The target is the thioredoxin-like protein from Hydrogenophilus.

Target sequence: MLFLIVSPAFAAPTEPISKTHTEIPPATDLAADGAWSKTTRKPILLYFERRECPYCVRAQRYLESVAQSRRDRARFRRIEADRADLPLIDFQGNPTHHAAFARVMKGTLTPTVMVVDGDGKPLAPPLIGLPDESFYSYYLEQLIEDGEAQLQHAANR

Starting binder sequence: QGPLTDEEMRELEDKFQKEQNKFPEEKYEEKRKAKGGELTDEEKQAVLDEFMEQHLPKYQDEIDKRQ

All structures and binding effects described here are computed predictions, not measurements.

## Variant 1

The starting binder is the first template. It receives leucine in place of Glu13, tyrosine in place of Phe16, asparagine in place of Gln17 and asparagine in place of Asp64. Glu13 forms a salt bridge with target Arg50 and hydrogen-bonds to target Thr110. Phe16 touches target Ile128, Gln17 bonds to the target's Leu130 backbone, and Asp64 pairs with target Lys106.

Predicted binding is far weaker, and no reliable pose emerges. Disturbing several polar contacts together is a plausible cause.

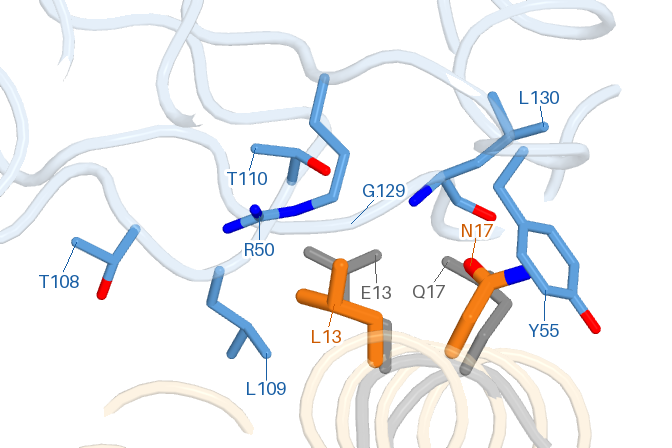
Leucine in place of Glu13 and asparagine in place of Gln17, overlaid on the template's pose (old side chains gray, new orange), near target Arg50, Thr110 and Leu130 (blue). The close-ups each come from a single predicted structure, whose polar contacts are dashed; a bond that most other predictions lack is treated as absent in the text.

## Variant 2

The changes are aspartate in place of Pro3, phenylalanine in place of Asp14, leucine in place of Asp41 and tryptophan in place of Lys44. Pro3 has no lasting contact, Asp14 bonds to target Tyr55, and Asp41 and Lys44 rest against target Phe135.

The variant underperforms in silico. It docks differently, with Leu41 and Trp44 at target Leu123 and Gln150, perhaps because the added hydrophobic surface suits another patch.

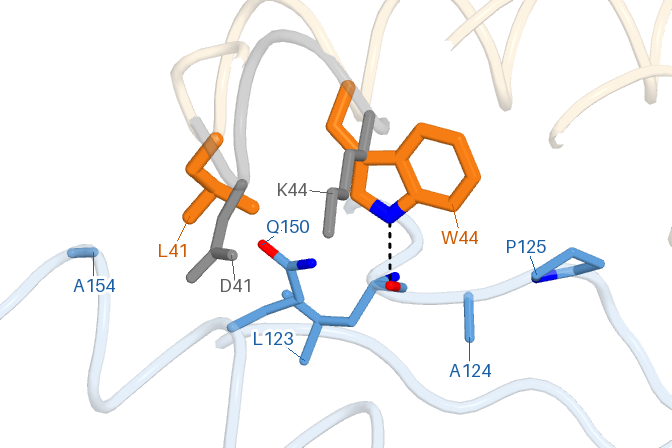
Leucine in place of Asp41 and tryptophan in place of Lys44 near target Leu123 and Gln150, with the template overlaid on the new pose.

## Variant 3

Here the binder has isoleucine in place of Met9, isoleucine in place of Lys44, tryptophan in place of Leu48 and phenylalanine in place of Tyr59. Met9 touches target Arg50 and Leu109, Lys44 target Phe135, and Leu48 target Pro131 and Tyr139; Tyr59 grazes target Leu109.

Predicted affinity decreases sharply. Ile9 loses target Leu109, and both Trp48 and binder Gln45 lose target Tyr139, suggesting that the new shapes fit poorly.

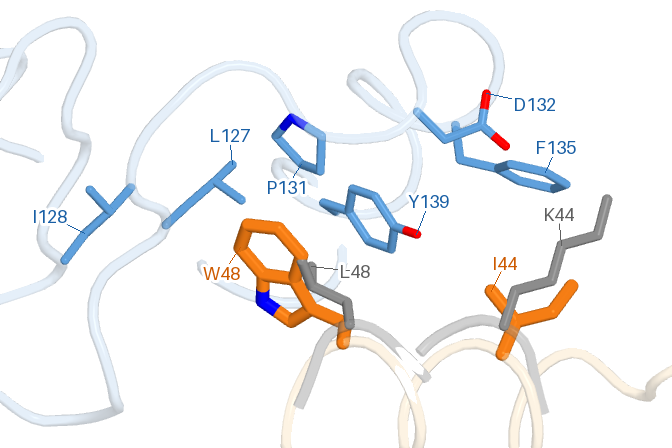
Tryptophan in place of Leu48 and isoleucine in place of Lys44, near target Pro131, Phe135 and Tyr139.

## Variant 4

This variant puts histidine in place of Lys18, which brushes target Tyr55, and phenylalanine in place of Leu48, which lies against target Pro131 and Tyr139.

Predicted binding is about the same, and the template stays. His18 makes no stable contact, while Phe48 keeps leucine's partners and adds target Leu127. A ring seems to fit here without an evident gain.

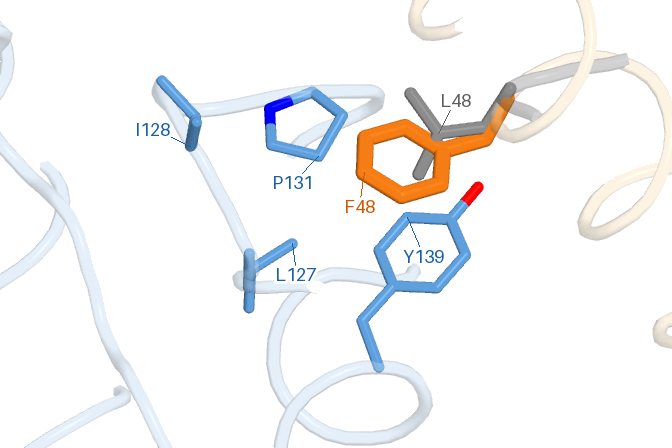
Phenylalanine in place of Leu48, near target Leu127, Pro131 and Tyr139.

## Variant 5

The binder takes arginine in place of Glu13, the partner of target Arg50 and Thr110, and arginine in place of Gln45, which touches target Tyr139.

The pair is computed to be strongly unfavorable, and the binder cannot be placed reliably. Arg13 probably turns attraction to target Arg50 into repulsion, though Arg45 may contribute.

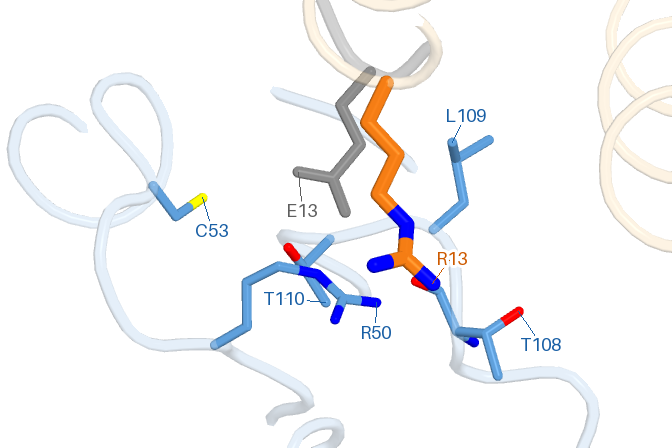
Arginine in place of Glu13, overlaid on the template's pose near target Arg50 and Thr110.

## Variant 6

Next come tyrosine in place of Glu13, asparagine in place of Gln17, isoleucine in place of Leu48 and tyrosine in place of Gln60. The old residues meet target Arg50, Leu130, Pro131 and, faintly, Lys106, respectively.

This variant is predicted to bind much more weakly. The pose shifts: Tyr13 moves to target Tyr55 and Gly129, Ile48 moves to target Ala124 and Pro125, and Asn17 loses steady contact. Tyr60 bonds to the target's Lys106 backbone, apparently too little to offset the first helix's lost polar anchors.

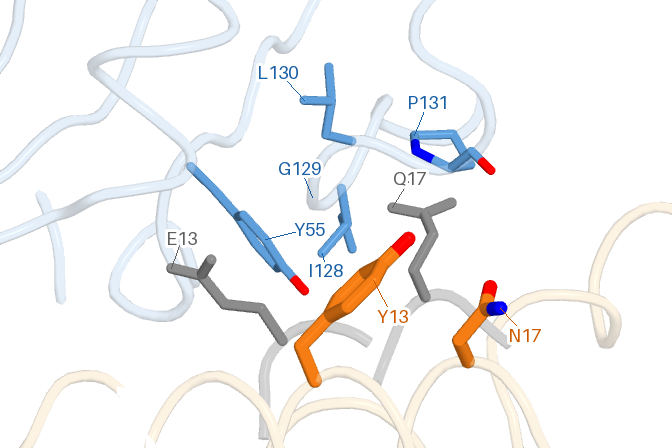
Tyrosine in place of Glu13 and asparagine in place of Gln17 near target Tyr55 and Gly129, with the template overlaid on the new pose.

## Variant 7

The only change is tyrosine in place of Leu48, on the binder's second helix against target Pro131 and Tyr139.

Predicted affinity increases, and this variant becomes the template. Tyr48 keeps both contacts, adds target Leu127 and hydrogen-bonds to the target backbone at Pro126 and Ile128. Phenylalanine has the same packing partners in variant 4 without a gain, so the hydroxyl probably makes the difference.

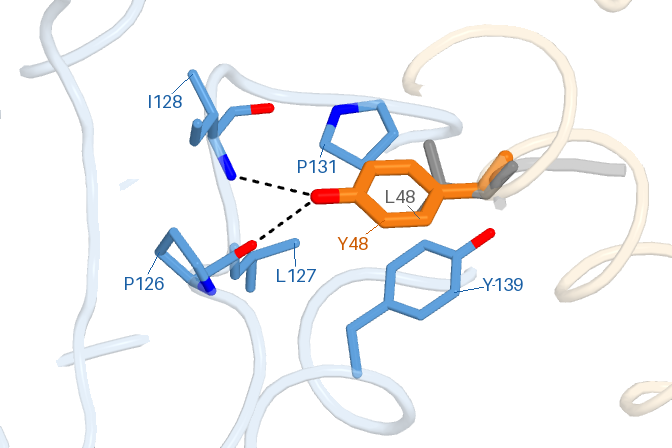
Tyrosine in place of Leu48, near target Pro126, Ile128, Pro131 and Tyr139.

## Variant 8

The second helix receives lysine in place of Leu56, which rests on target Ile128, and asparagine in place of Asp64, which pairs with target Lys106.

Predicted binding is much weaker. Lys56 still reaches target Ile128, but neutral Asn64 only skims target Lys106, and binder Tyr48 loses its bond to target Pro126. Both the missing salt bridge and a charge beside a hydrophobic residue could be costly.

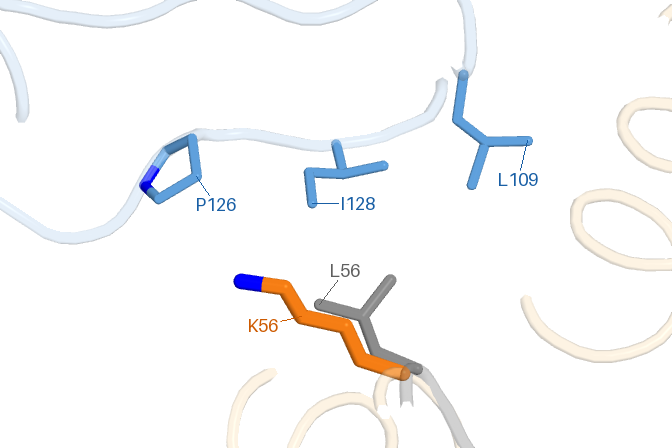
Lysine in place of Leu56, near target Leu109, Pro126 and Ile128.

## Variant 9

Late in the second helix, serine goes in place of Ile63, which lies against target Leu109.

The change is computed to be highly unfavorable. Ser63 bonds to target Thr108, but neither it nor binder Met9 now covers target Leu109, and binder Tyr48 loses its bond to target Pro126. A small polar side chain seems a poor substitute for hydrophobic packing here.

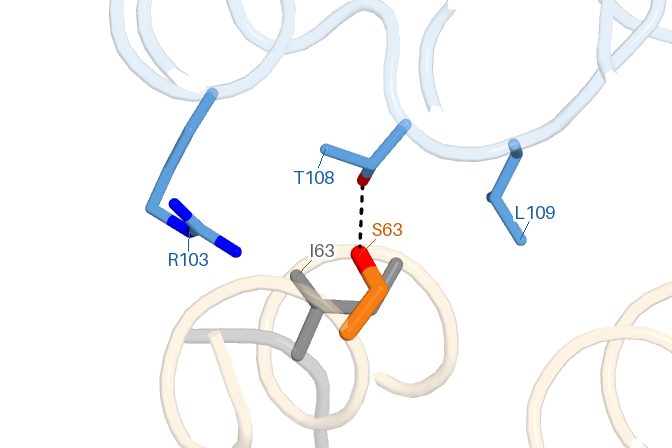
Serine in place of Ile63, near target Thr108 and Leu109.

## Variant 10

This variant has aspartate in place of Glu13, asparagine in place of Asp41, lysine in place of Glu42 and glutamine in place of Asp49. Glu13 holds target Arg50 and Thr110, Asp41 touches target Phe135 and Tyr138, and the others lack lasting contacts.

It is predicted to bind more tightly and becomes the template. Asp13 and Asn41 keep those partners, and Lys42 grazes target Tyr138. Binder Leu12 and Phe16 gain target Leu109, and binder Lys44 bonds to target Ser134. The shorter acid may draw the first helix closer, or reduced negative charge may help; neither effect is isolated.

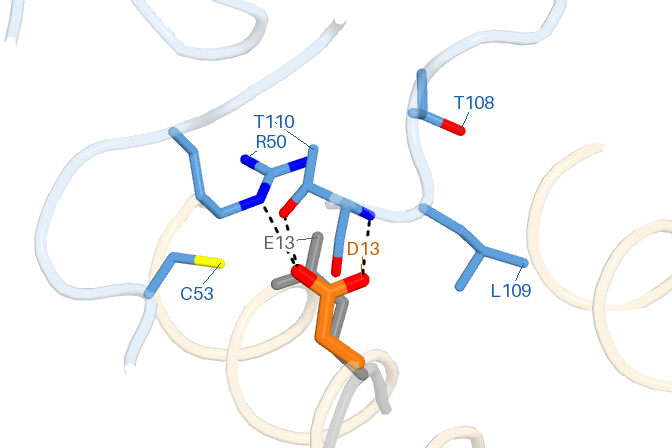
Aspartate in place of Glu13, near target Arg50, Leu109 and Thr110.

## Variant 11

The changes are lysine in place of Arg10, which pairs with target Glu52, and leucine in place of Tyr48, which bonds to target Pro126 and Ile128.

Predicted affinity decreases. Lys10 keeps the salt bridge with less packing, Leu48 cannot make the backbone bonds, and binder Lys44 loses target Asp132 and Ser134. Given variant 7, removing tyrosine is the likelier cause.

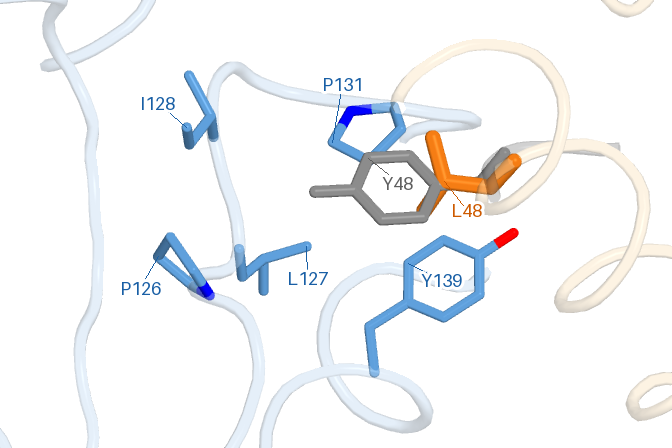
Leucine in place of Tyr48, near target Pro126, Ile128 and Pro131.

## Variant 12

The binder takes tyrosine in place of Gln17 and leucine in place of Tyr59. Gln17 touches target Tyr55 and bonds to the target's Leu130 backbone; Tyr59 hardly reaches target Leu109.

In silico, the variant underperforms by a wide margin. Tyr17 bonds instead to the target's Thr110 backbone, and Leu59 settles on target Leu109 while binder Leu12 and Phe16 leave it. The bulky ring may disturb the seating of the first helix.

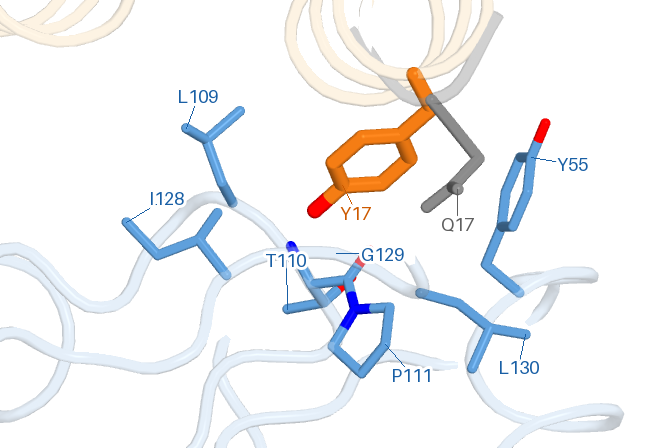
Tyrosine in place of Gln17, near target Tyr55, Thr110 and Leu130.

## Variant 13

Here methionine stands in place of Gln20 and aspartate in place of Tyr48. Both old residues bond to the target backbone, Gln20 at Ile128 and Leu130, Tyr48 at Pro126 and Ile128.

Predicted binding is weaker. Met20 lies along target Gly129 to Pro131, and Asp48 bonds to target Tyr139. These contacts probably fail to repay the lost backbone bonds.

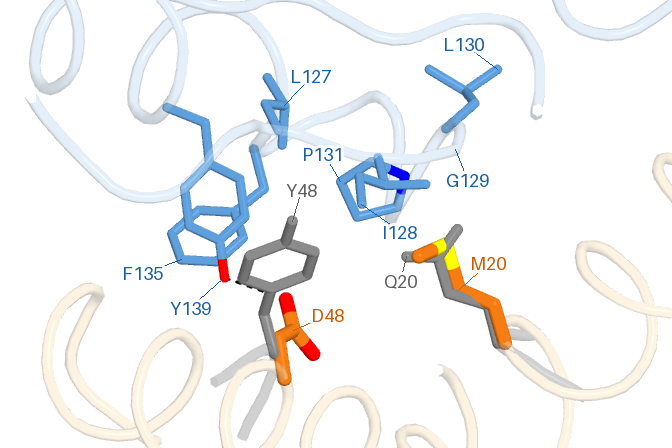
Aspartate in place of Tyr48 and methionine in place of Gln20, near target Ile128, Pro131 and Tyr139.

## Variant 14

This variant puts phenylalanine in place of Pro24, in the first helix, and glycine in place of Lys35, in a loop. Neither old residue consistently touches the target.

It outperforms the template in silico and replaces it. Phe24 rests on target Pro131, binder Gln17 gains target Gly129, and Gly35 has no stable contact. Aromatic rings pack well against proline, a plausible source of the gain, though glycine may also relax the loop.

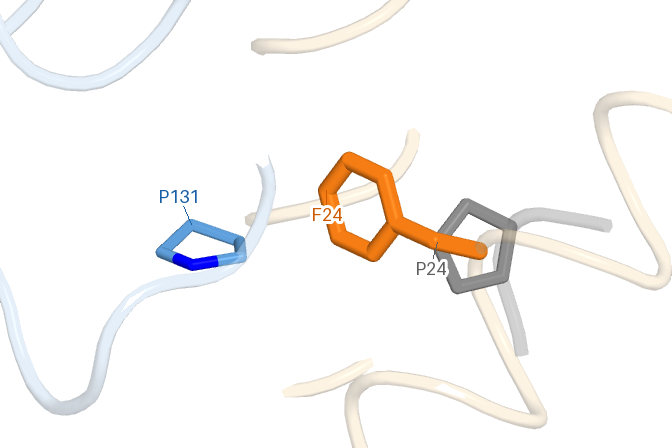
Phenylalanine in place of Pro24, near target Pro131.

## Variant 15

Serine goes in place of Met52, a second-helix residue touching target Ile128.

Predicted affinity barely moves, and the template is kept. Ser52 has no lasting contact, and binder Gln20 loses its bond to target Leu130. Binder Phe16 and Leu56 may cover target Ile128 well enough.

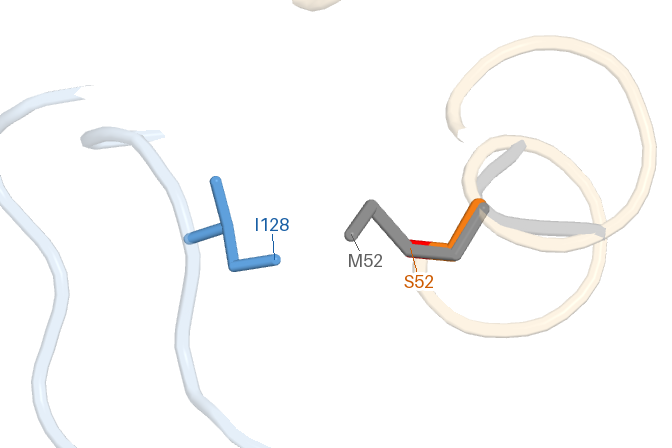
Serine in place of Met52, near target Ile128.

## Variant 16

The change is glutamine in place of Asn41, which sits against target Tyr138.

It is computed to be roughly neutral and is not carried forward. Gln41 keeps that contact and bonds to the target's Ser134 backbone, perhaps merely replacing a bond to water.

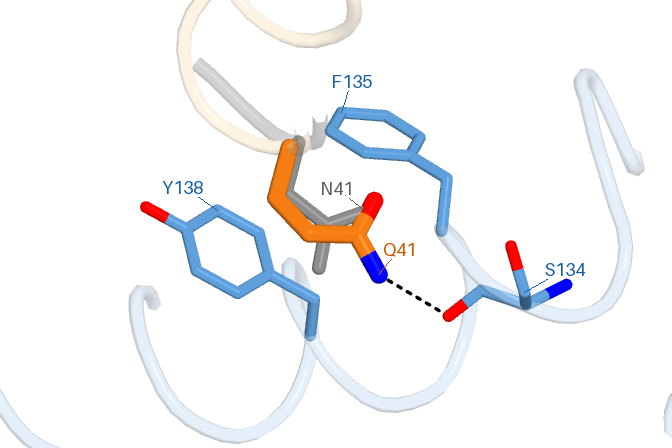
Glutamine in place of Asn41, near target Ser134 and Tyr138.

## Variant 17

The binder receives histidine in place of Leu12, leucine in place of Gln17, leucine in place of Gln20 and histidine in place of Asn41. Leu12 touches target Leu109, both glutamines bond to the target's Leu130 backbone, and Asn41 touches target Tyr138.

Predicted affinity decreases steeply. His41 keeps its partner, but His12 does not. Leu17 and Leu20 still touch target Tyr55 and Pro131, respectively, yet their side chains cannot hydrogen-bond, which likely explains part of the loss.

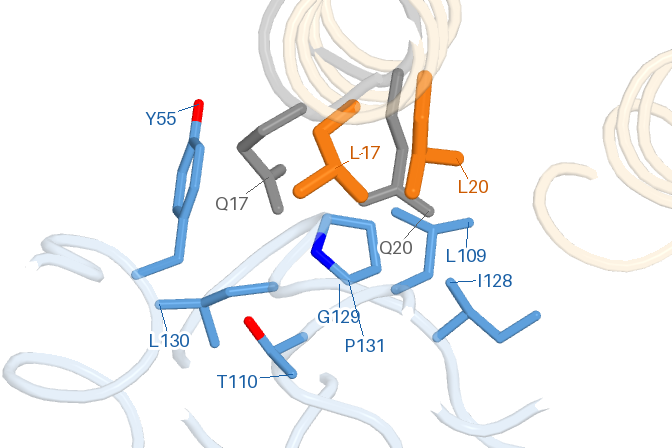
Leucine in place of both Gln17 and Gln20, near target Tyr55, Ile128, Leu130 and Pro131.

## Variant 18

Alanine goes in place of Leu56, which contacts target Ile128.

Predicted binding is essentially unchanged, so the template stays. Ala56 makes no steady contact, suggesting that this packing is dispensable. The penalty in variant 8 therefore more likely comes from adding lysine or losing binder Asp64.

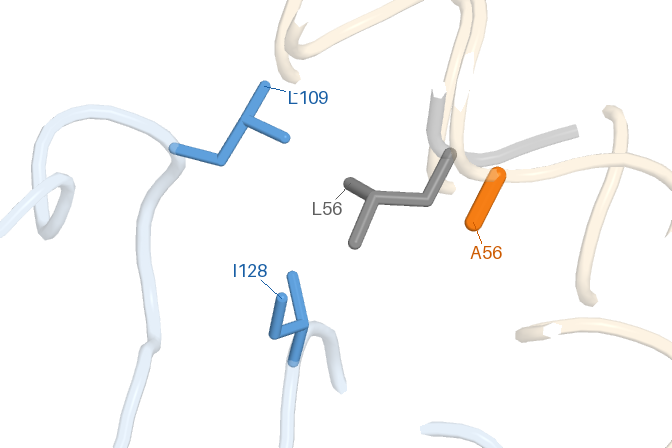
Alanine in place of Leu56, near target Leu109 and Ile128.

## Variant 19

The first helix takes phenylalanine in place of Leu12, which lies on target Leu109.

The variant roughly matches the template in silico and is not adopted. Phe12 only brushes target Leu109, so close packing from this position appears optional.

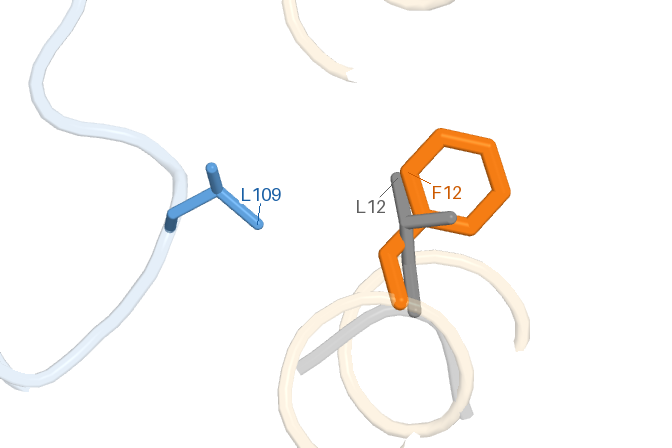
Phenylalanine in place of Leu12, near target Leu109.

## What the predictions favor

The best design is variant 14, which also carries the changes from variants 7 and 10. It is predicted to bind far more tightly than the starting binder, with a confidently modelled interface.

Final binder sequence: QGPLTDEEMRELDDKFQKEQNKFFEEKYEEKRKAGGGELTNKEKQAVYQEFMEQHLPKYQDEIDKRQ

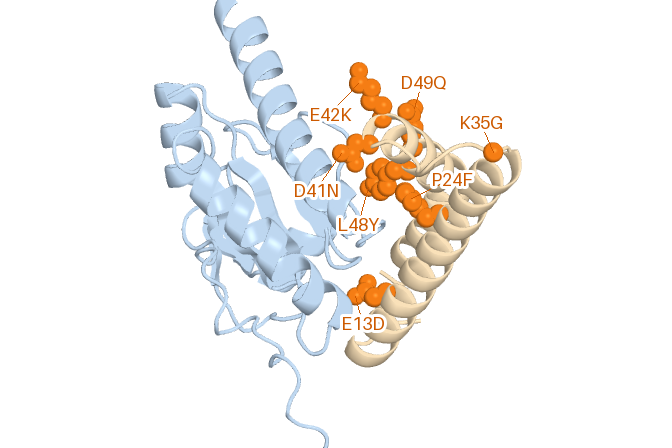
The whole final complex, with the target pale blue, the binder pale orange and side chains that differ from the start as orange spheres.

The predictions favor a binder that hydrogen-bonds to the backbone of the target loop from Pro126 to Leu130. Tyrosine at binder position 48 has the clearest support, since it is tested alone. Glutamines at 17 and 20 bond to the same loop, and phenylalanine at 24 covers neighboring target Pro131, though their evidence comes from combined changes.

On the rest of the surface, the favored binder has an acid at position 13 for target Arg50 and Thr110, and a hydrophobic side chain at 63 for target Leu109. It also keeps salt bridges from Arg10 to target Glu52 and from Asp64 to target Lys106. Binder positions 12, 41, 52 and 56 each tolerate the single change tried.

The predictions argue against a small polar residue at binder position 63. With less certainty about individual causes, they also disfavor removing the acid at 13, replacing the glutamines at 17 and 20, giving up tyrosine at 48, and combining lysine at 56 with a neutral residue at 64.